Interviewer: A glycine with its backbone exposed sits in a loop of our target, a helix-turn-helix protein from Clostridium. The binder is a nanobody, and residues are numbered sequentially along each chain, not by an antibody scheme.

The target sequence is: MLQSQIRKLRMEAGLQPEEAMEKLKISYSFLNKIELGDRRPGRDLIKRMSKVYGCSVDIIYNAIDEGVCQKC

The starting nanobody is: EVQLVESGGGLVQPGGSLRLSCTASGMISGIHRMGWYRQAPGNQRELAATINSNDYINYADSVKGRFTISRDKNTVYLQMNSLKPEDTAVYYCHLSILRAVLNFESYWGQGTQVTVSS

Co-folded model of the target and the binder:
Amino acid sequence: MLQSQIRKLRMEAGLQPEEAMEKLKISYSFLNKIELGDRRPGRDLIKRMSKVYGCSVDIIYNAIDEGVCQKC
Amino acid sequence: EVQLVESGGGLVQPGGSLRLSCTASGMISGIHRMGWYRQAPGNQRELAATINSNDYINYADSVKGRFTISRDKNTVYLQMNSLKPEDTAVYYCHLSILRAVLNFESYWGQGTQVTVSS
């Protein structure tokens, strides 16, 4: 079963997708592609994710690199 | 062990103010996010206000401009101004802790009643 690690970080931040897209200043489509592992966020978006999701940049990078984890 | 101590609820008239506090203690290394969720009878528990470890604040639209959350180490405060009858709910302190990479734990207070009524 594949699980999105970056989606997990959004959910643990208490954010619905609609709230996250507004706070991160990205489209719903782009957020969804990031969470499915189809796109990688750029450096500036990673910094915004770190601030908004309350996680260090290293945790954000790890979640991106894990992408869609079969065993998470 | 993690403990949350809440205070500050009560009965107030419309337009009034209350201040909630919540202090976390015990094994609380790795605090990720703290704040309040609220639940009115017959409704699901909903976010009212939270502050994360980077001091980023999230308010429900229904309280924005009236409620102010602040943090001092492991204590959070919620100043509730211009209270309305629709703010009547049980307010639960919530603590999210990041124990390890992607290992989050949630803790909840026992809840404090806030009643706004003539």

How do they meet?

Designer: All structures and binding effects here are computed, and would take experiments to confirm. That glycine, target Gly54, lies against the binder's CDR1 and CDR2 loops, which hydrogen-bond to the target backbone around it. CDR3 rests on target helix residues, including Gln5, Leu9, Glu12 and Ile59. Each mutant is compared with the parent, the best design so far.

Interviewer: Imagine a mutant differing only by leucine 102 to glutamine. How does its affinity compare?

Designer: Predicted affinity is far lower. Leu102, in CDR3, lies against target Gln5 and Leu9, while its backbone hydrogen-bonds to Lys8. With glutamine, no reliable binding arrangement emerges. A polar amide is probably a poor partner for the target's hydrophobic Leu9.

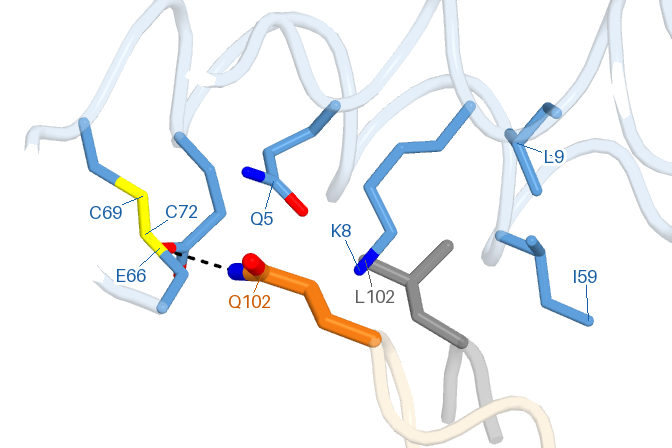
Leucine 102 to glutamine, with the old side chain gray, the new one orange, and target residues including Gln5, Lys8 and Leu9 blue. Here and below, any dashes link polar atoms that lie close in one sampled model; some don't hold up in repeat predictions, and the text doesn't count them.

Interviewer: Is complex formation favored or disfavored by phenylalanine 104 to aspartate?

Designer: Strongly disfavored, in the prediction. The ring of this CDR3 residue covers target Leu9 and Glu12, and the mutant cannot be placed with confidence. Aspartate removes that cover and brings a negative charge toward a glutamate, and either could hurt.

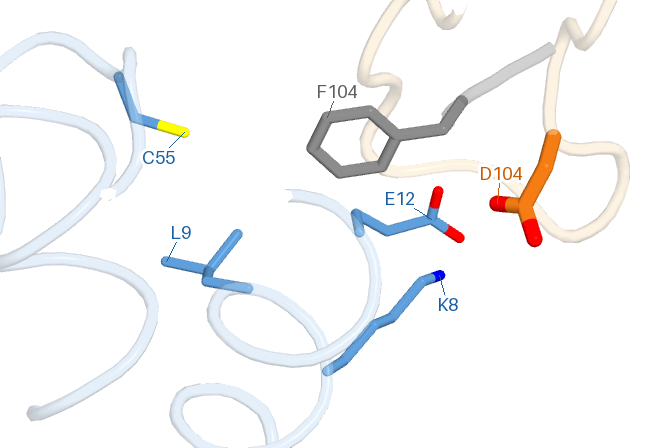
Phenylalanine 104 to aspartate, overlaid on the parent's pose beside target Leu9 and Glu12.

Interviewer: Does serine 53 to proline do binding any harm, or any good?

Designer: Predicted binding suffers badly. Ser53, in CDR2, hydrogen-bonds to the backbone of target Gly54, whereas the proline mutant has no convincing fit. Proline cannot donate a hydrogen bond, and its rigid ring may also distort the loop.

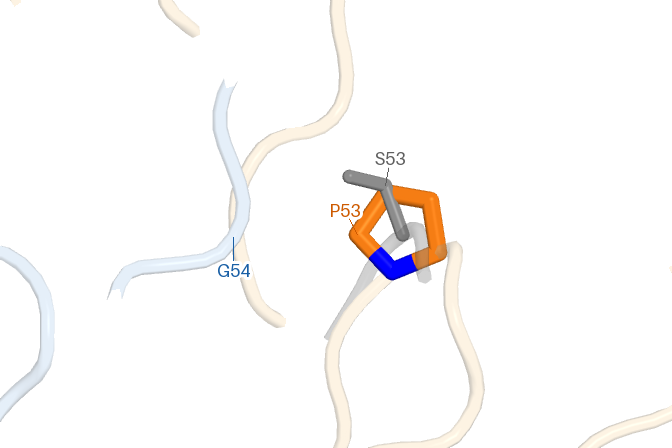
Serine 53 to proline, beside target Gly54.

Interviewer: With asparagine 58 to arginine, is binding tightened or loosened?

Designer: Greatly loosened, by the look of the prediction. Asn58, in CDR2, only grazes target Gly14, Leu15 and Lys23, so lost contacts hardly explain why the mutant's placement becomes uncertain. Perhaps the long, positive arginine crowds this edge or repels Lys23.

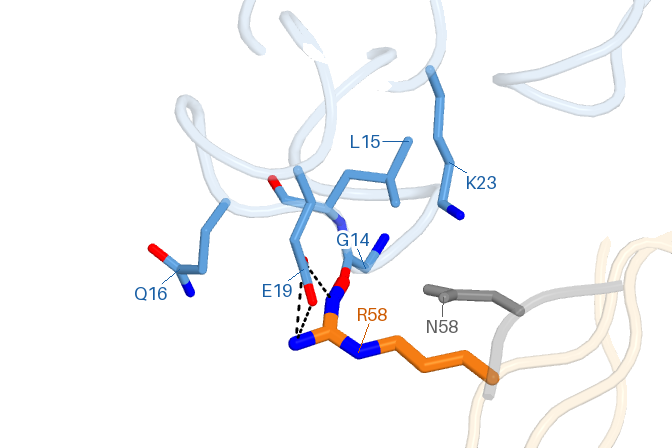
Asparagine 58 to arginine, near target Gly14, Leu15 and Lys23.

Interviewer: How does phenylalanine 104 to asparagine alter recognition of the target?

Designer: Modelled recognition worsens sharply. The ring's contact with target Leu9 and Glu12 goes, and no dependable arrangement replaces it. Since neutral asparagine fares as aspartate does, the missing nonpolar surface is a likelier cause than charge alone.

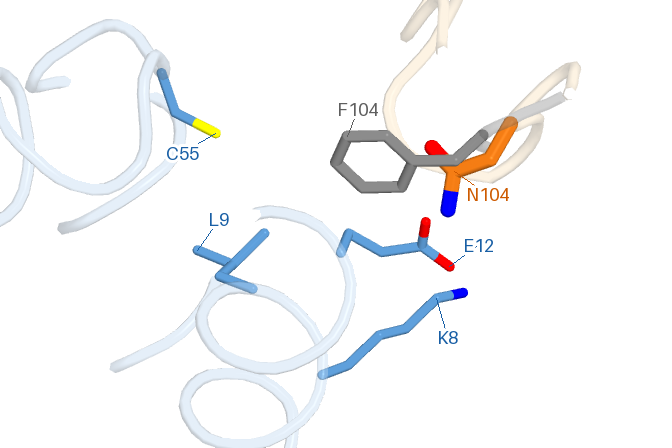
Phenylalanine 104 to asparagine, overlaid on the parent's pose near target Lys8, Leu9 and Glu12.

Interviewer: Suppose the only change is histidine 32 to glutamine. What happens to affinity?

Designer: It is expected to be much lower. His32, in CDR1, fits against target Glu12 and Gly54 and hydrogen-bonds to the backbone of Tyr53. The mutant has no well-defined position on the target. Glutamine can also form hydrogen bonds, which suggests that the flat ring's shape matters too.

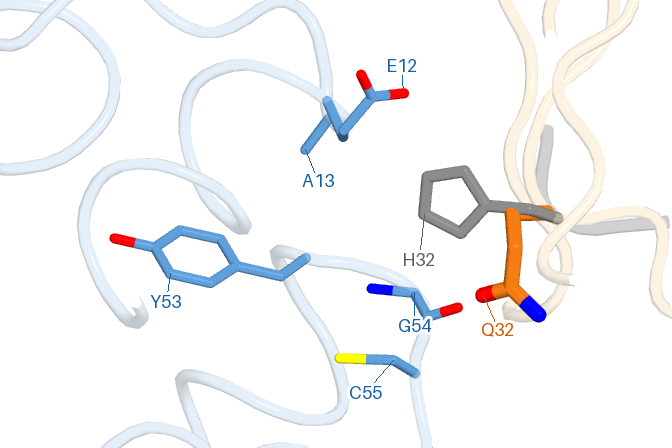
Histidine 32 to glutamine, among target Glu12, Tyr53 and Gly54.

Interviewer: Does histidine 32 to threonine favor or disfavor the complex?

Designer: It is predicted to disfavor it heavily, leaving no trustworthy picture of the contacts. Threonine is short and branched, and probably cannot reach the backbone of target Tyr53 while spanning Glu12 and Gly54 as histidine does.

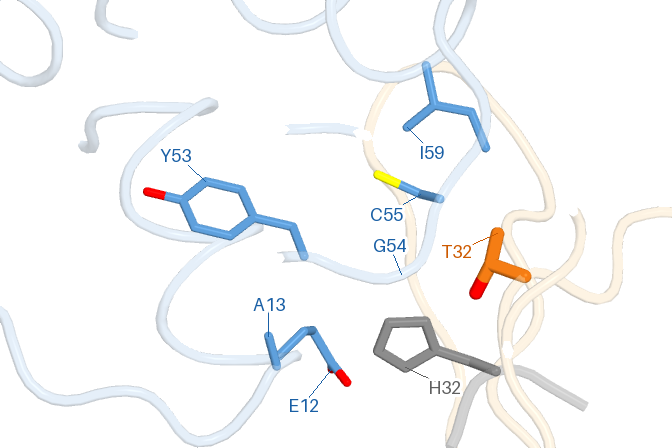
Histidine 32 to threonine, with target Glu12, Tyr53, Gly54 and Ile59.

Interviewer: How would you assess binding after asparagine 54 to glycine?

Designer: Computed binding suffers greatly. The binder's Asn54, in CDR2, hydrogen-bonds to the backbone of target Ser50, and with glycine the complex is poorly defined. Removing the side chain leaves nothing to reach toward the target and may make the loop too flexible.

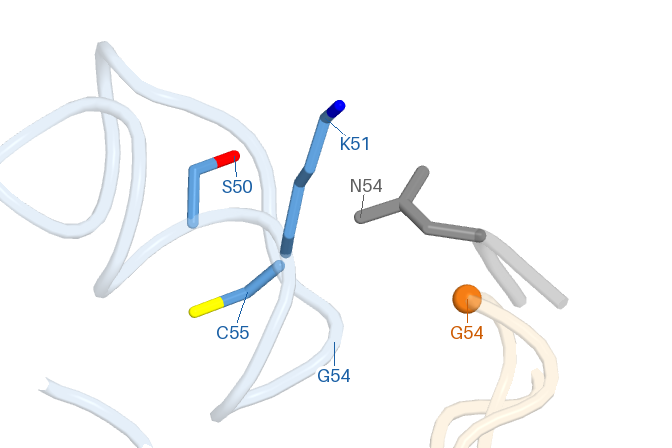
Asparagine 54 to glycine, near target Ser50 and Lys51.

Interviewer: Does asparagine 54 to aspartate tighten or loosen binding?

Designer: It loosens predicted binding severely, with no credible fit remaining. Aspartate has nearly the same shape but lacks the amide's hydrogen-bond donor. If the partner on target Ser50 is its carbonyl oxygen, a negative side chain would turn that attraction into repulsion.

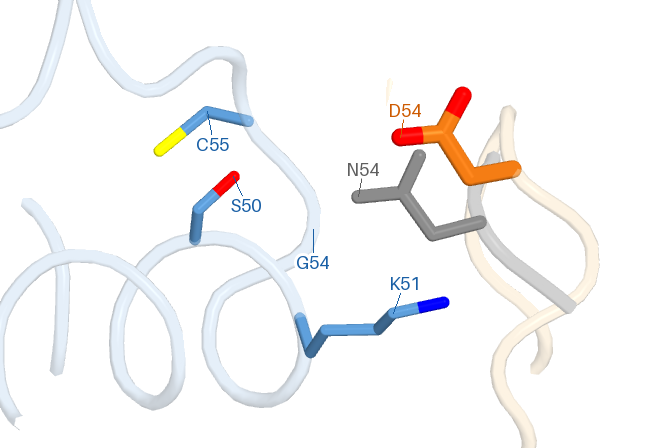
Asparagine 54 to aspartate, facing target Ser50, Lys51 and Gly54.

Interviewer: What does asparagine 54 to methionine do to recognition?

Designer: Predicted recognition improves, and this mutant becomes the parent. The hydrogen bond to target Ser50 goes, but Met54 lies along target Lys51, Gly54 and Cys55, and its own backbone hydrogen-bonds to Lys51. The original bond seems replaceable when a long, nonpolar side chain supplies packing that glycine and aspartate cannot.

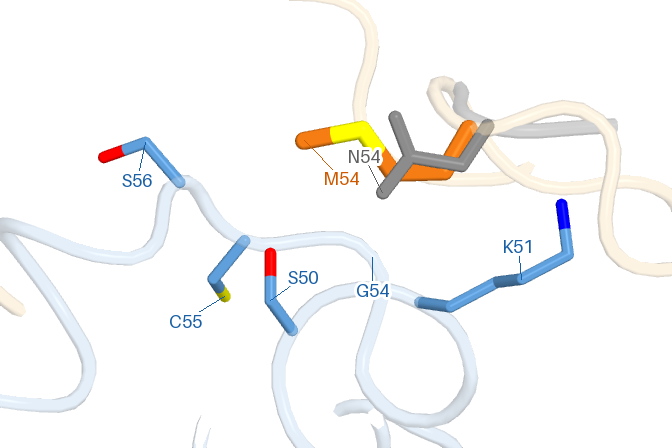
Asparagine 54 to methionine, with target Ser50, Lys51, Gly54 and Cys55.

Interviewer: Picture this parent with histidine 32 to serine. Where does its affinity stand?

Designer: Far below the parent's, as computed. Histidine's contacts with target Glu12, Tyr53 and Gly54 give way to an uncertain arrangement. Serine, threonine and glutamine all offer polar groups, so the common deficit appears to be a ring that packs while aiming a hydrogen bond.

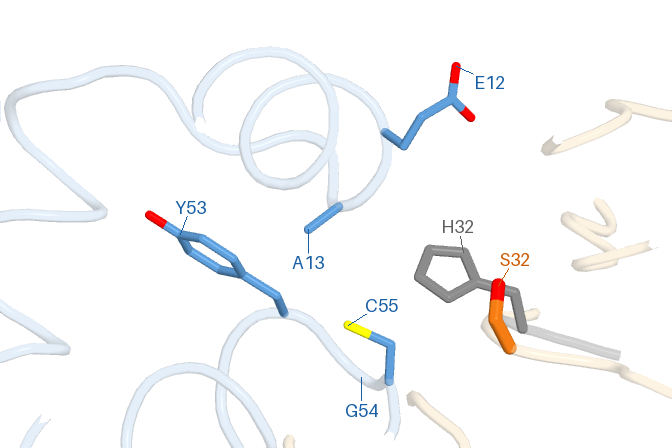
Histidine 32 to serine, near target Glu12, Tyr53 and Gly54.

Interviewer: Is the complex favored or disfavored by serine 53 to glutamine?

Designer: Favored, according to the prediction, so Gln53 joins Met54 in the parent. It keeps serine's hydrogen bond to the backbone of target Gly54 and also rests against that residue. Glycine has no side chain in the way, which plausibly lets the longer glutamine lie close while still donating the bond that proline cannot.

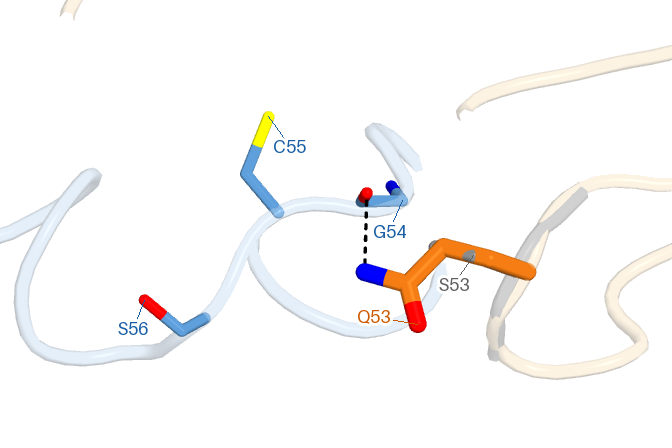
Serine 53 to glutamine, beside target Gly54, Cys55 and Ser56.

Interviewer: Does valine 101 to tyrosine do binding any harm, or any good?

Designer: Predicted binding improves, and the change is carried forward. Val101, in CDR3, has no lasting contact with the target. Tyr101 settles against target Gln5, Ile59 and Asn62, hydrogen-bonding to Gln5 and to the backbones of Asn62 and Ala63. A large ring with a polar tip apparently suits this mixed surface, which valine seems too short to reach.

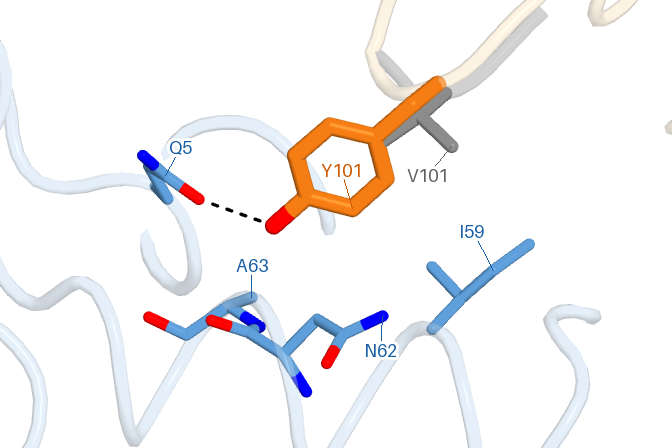
Valine 101 to tyrosine, among target Gln5, Ile59, Asn62 and Ala63.

Interviewer: With leucine 102 to tyrosine, is binding tighter or looser?

Designer: Looser, as modelled, so leucine stays. In this parent Leu102 nestles against target Gln5, Lys8 and Leu9. Tyr102 still touches Gln5 and Leu9, has a backbone hydrogen bond to Lys8, reaches Ala63 and Glu66, and bonds to the backbones of Asn62 and Ala63.

But the binder's Tyr101 loses its packing and hydrogen bond with target Gln5, and trades its bond to the Asn62 backbone for one to the side chain. The neighboring tyrosines seem to compete for the same patch, so new contacts need not add up to a gain.

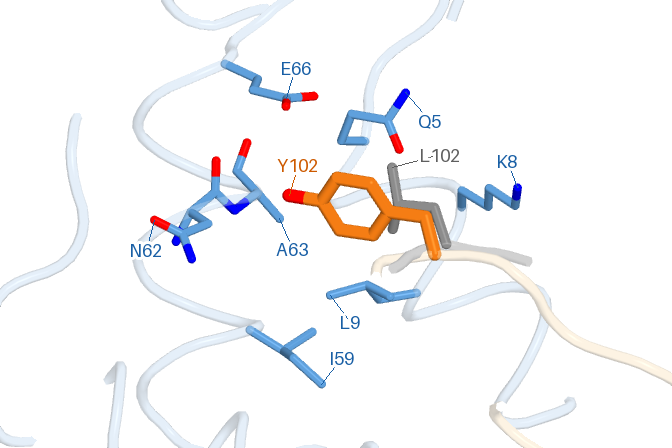
Leucine 102 to tyrosine, with target Gln5, Leu9, Asn62, Ala63 and Glu66.

Interviewer: How is recognition affected by tyrosine 56 to aspartate?

Designer: It is predicted to worsen greatly. Tyr56, in CDR2, leans on target Lys23, Lys51 and Val52, and the mutant finds no clear seat. Although nearby lysines might seem to invite an acid, their long carbon stems and the valine probably prefer a broad aromatic face.

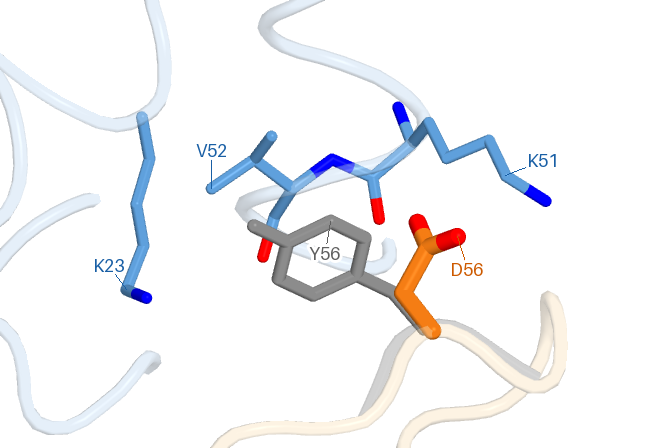
Tyrosine 56 to aspartate, overlaid on the parent's pose beside target Lys23, Lys51 and Val52.

Interviewer: Take the parent with just alanine 100 to serine. How does affinity compare?

Designer: Expected affinity is roughly unchanged, and the parent keeps alanine. Neither residue at this CDR3 position holds a contact with the target, so the added hydroxyl presumably finds no partner there.

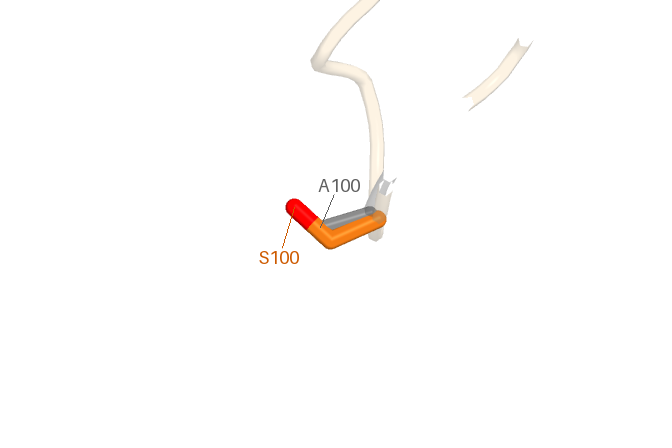
Alanine 100 to serine, with no target residue close enough to draw.

Interviewer: Does isoleucine 57 to glutamate favor or disfavor complex formation?

Designer: Neither, as predicted formation is about the same, and isoleucine stays. Although it adjoins Tyr56 in CDR2, this position does not steadily engage the target before or after the change. The new charge probably faces solvent.

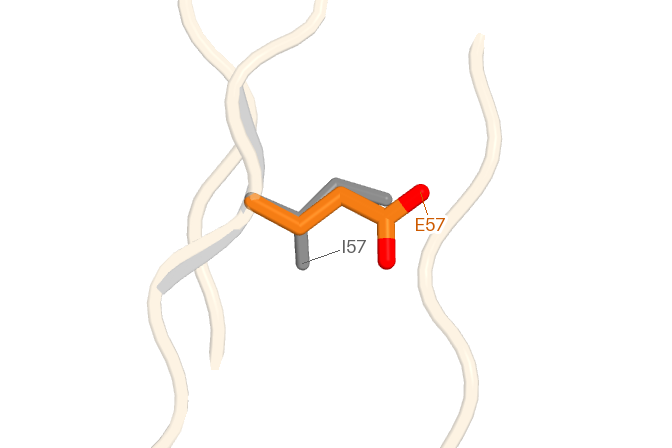
Isoleucine 57 to glutamate, with no target residue near enough to show.

Interviewer: Which design is best overall?

Designer: The one combining asparagine 54 to methionine, serine 53 to glutamine and valine 101 to tyrosine. It is predicted to bind far better than the starting nanobody, with a confidently modelled interface.

Its sequence is: EVQLVESGGGLVQPGGSLRLSCTASGMISGIHRMGWYRQAPGNQRELAATINQMDYINYADSVKGRFTISRDKNTVYLQMNSLKPEDTAVYYCHLSILRAYLNFESYWGQGTQVTVSS

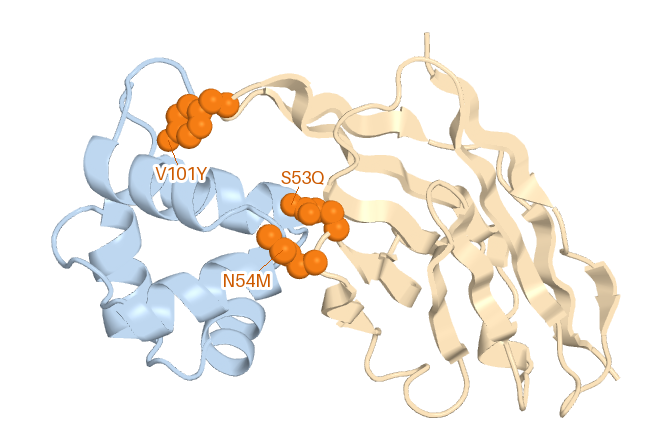
The whole final complex, with the target pale blue, the binder pale orange, and side chains that differ from the start as orange spheres.

Interviewer: What does this target want from a binder?

Designer: Around target Gly54, the predictions favor hydrogen bonds to exposed backbone combined with close packing. On the binder, that means histidine's ring at 32, a longer hydrogen-bond donor such as glutamine at 53, and flexible, nonpolar methionine at 54. The binder's Arg33 and Asn52 also bond to target backbone, though no mutant tests them.

On the helices, they favor aromatic and hydrophobic cover: binder Tyr56 over target Lys23, Lys51 and Val52, binder Leu102 and Phe104 around target Leu9, and binder Tyr101 bridging target Gln5 and Asn62.

They argue against swapping the rings at binder positions 32, 56 and 104 for smaller polar groups, and against proline at 53, glycine or aspartate at 54, and arginine at 58. Positions 57 and 100 tolerate the changes tried, without gain. At 102, they favor a moderately sized hydrophobic side chain that leaves Tyr101 its room.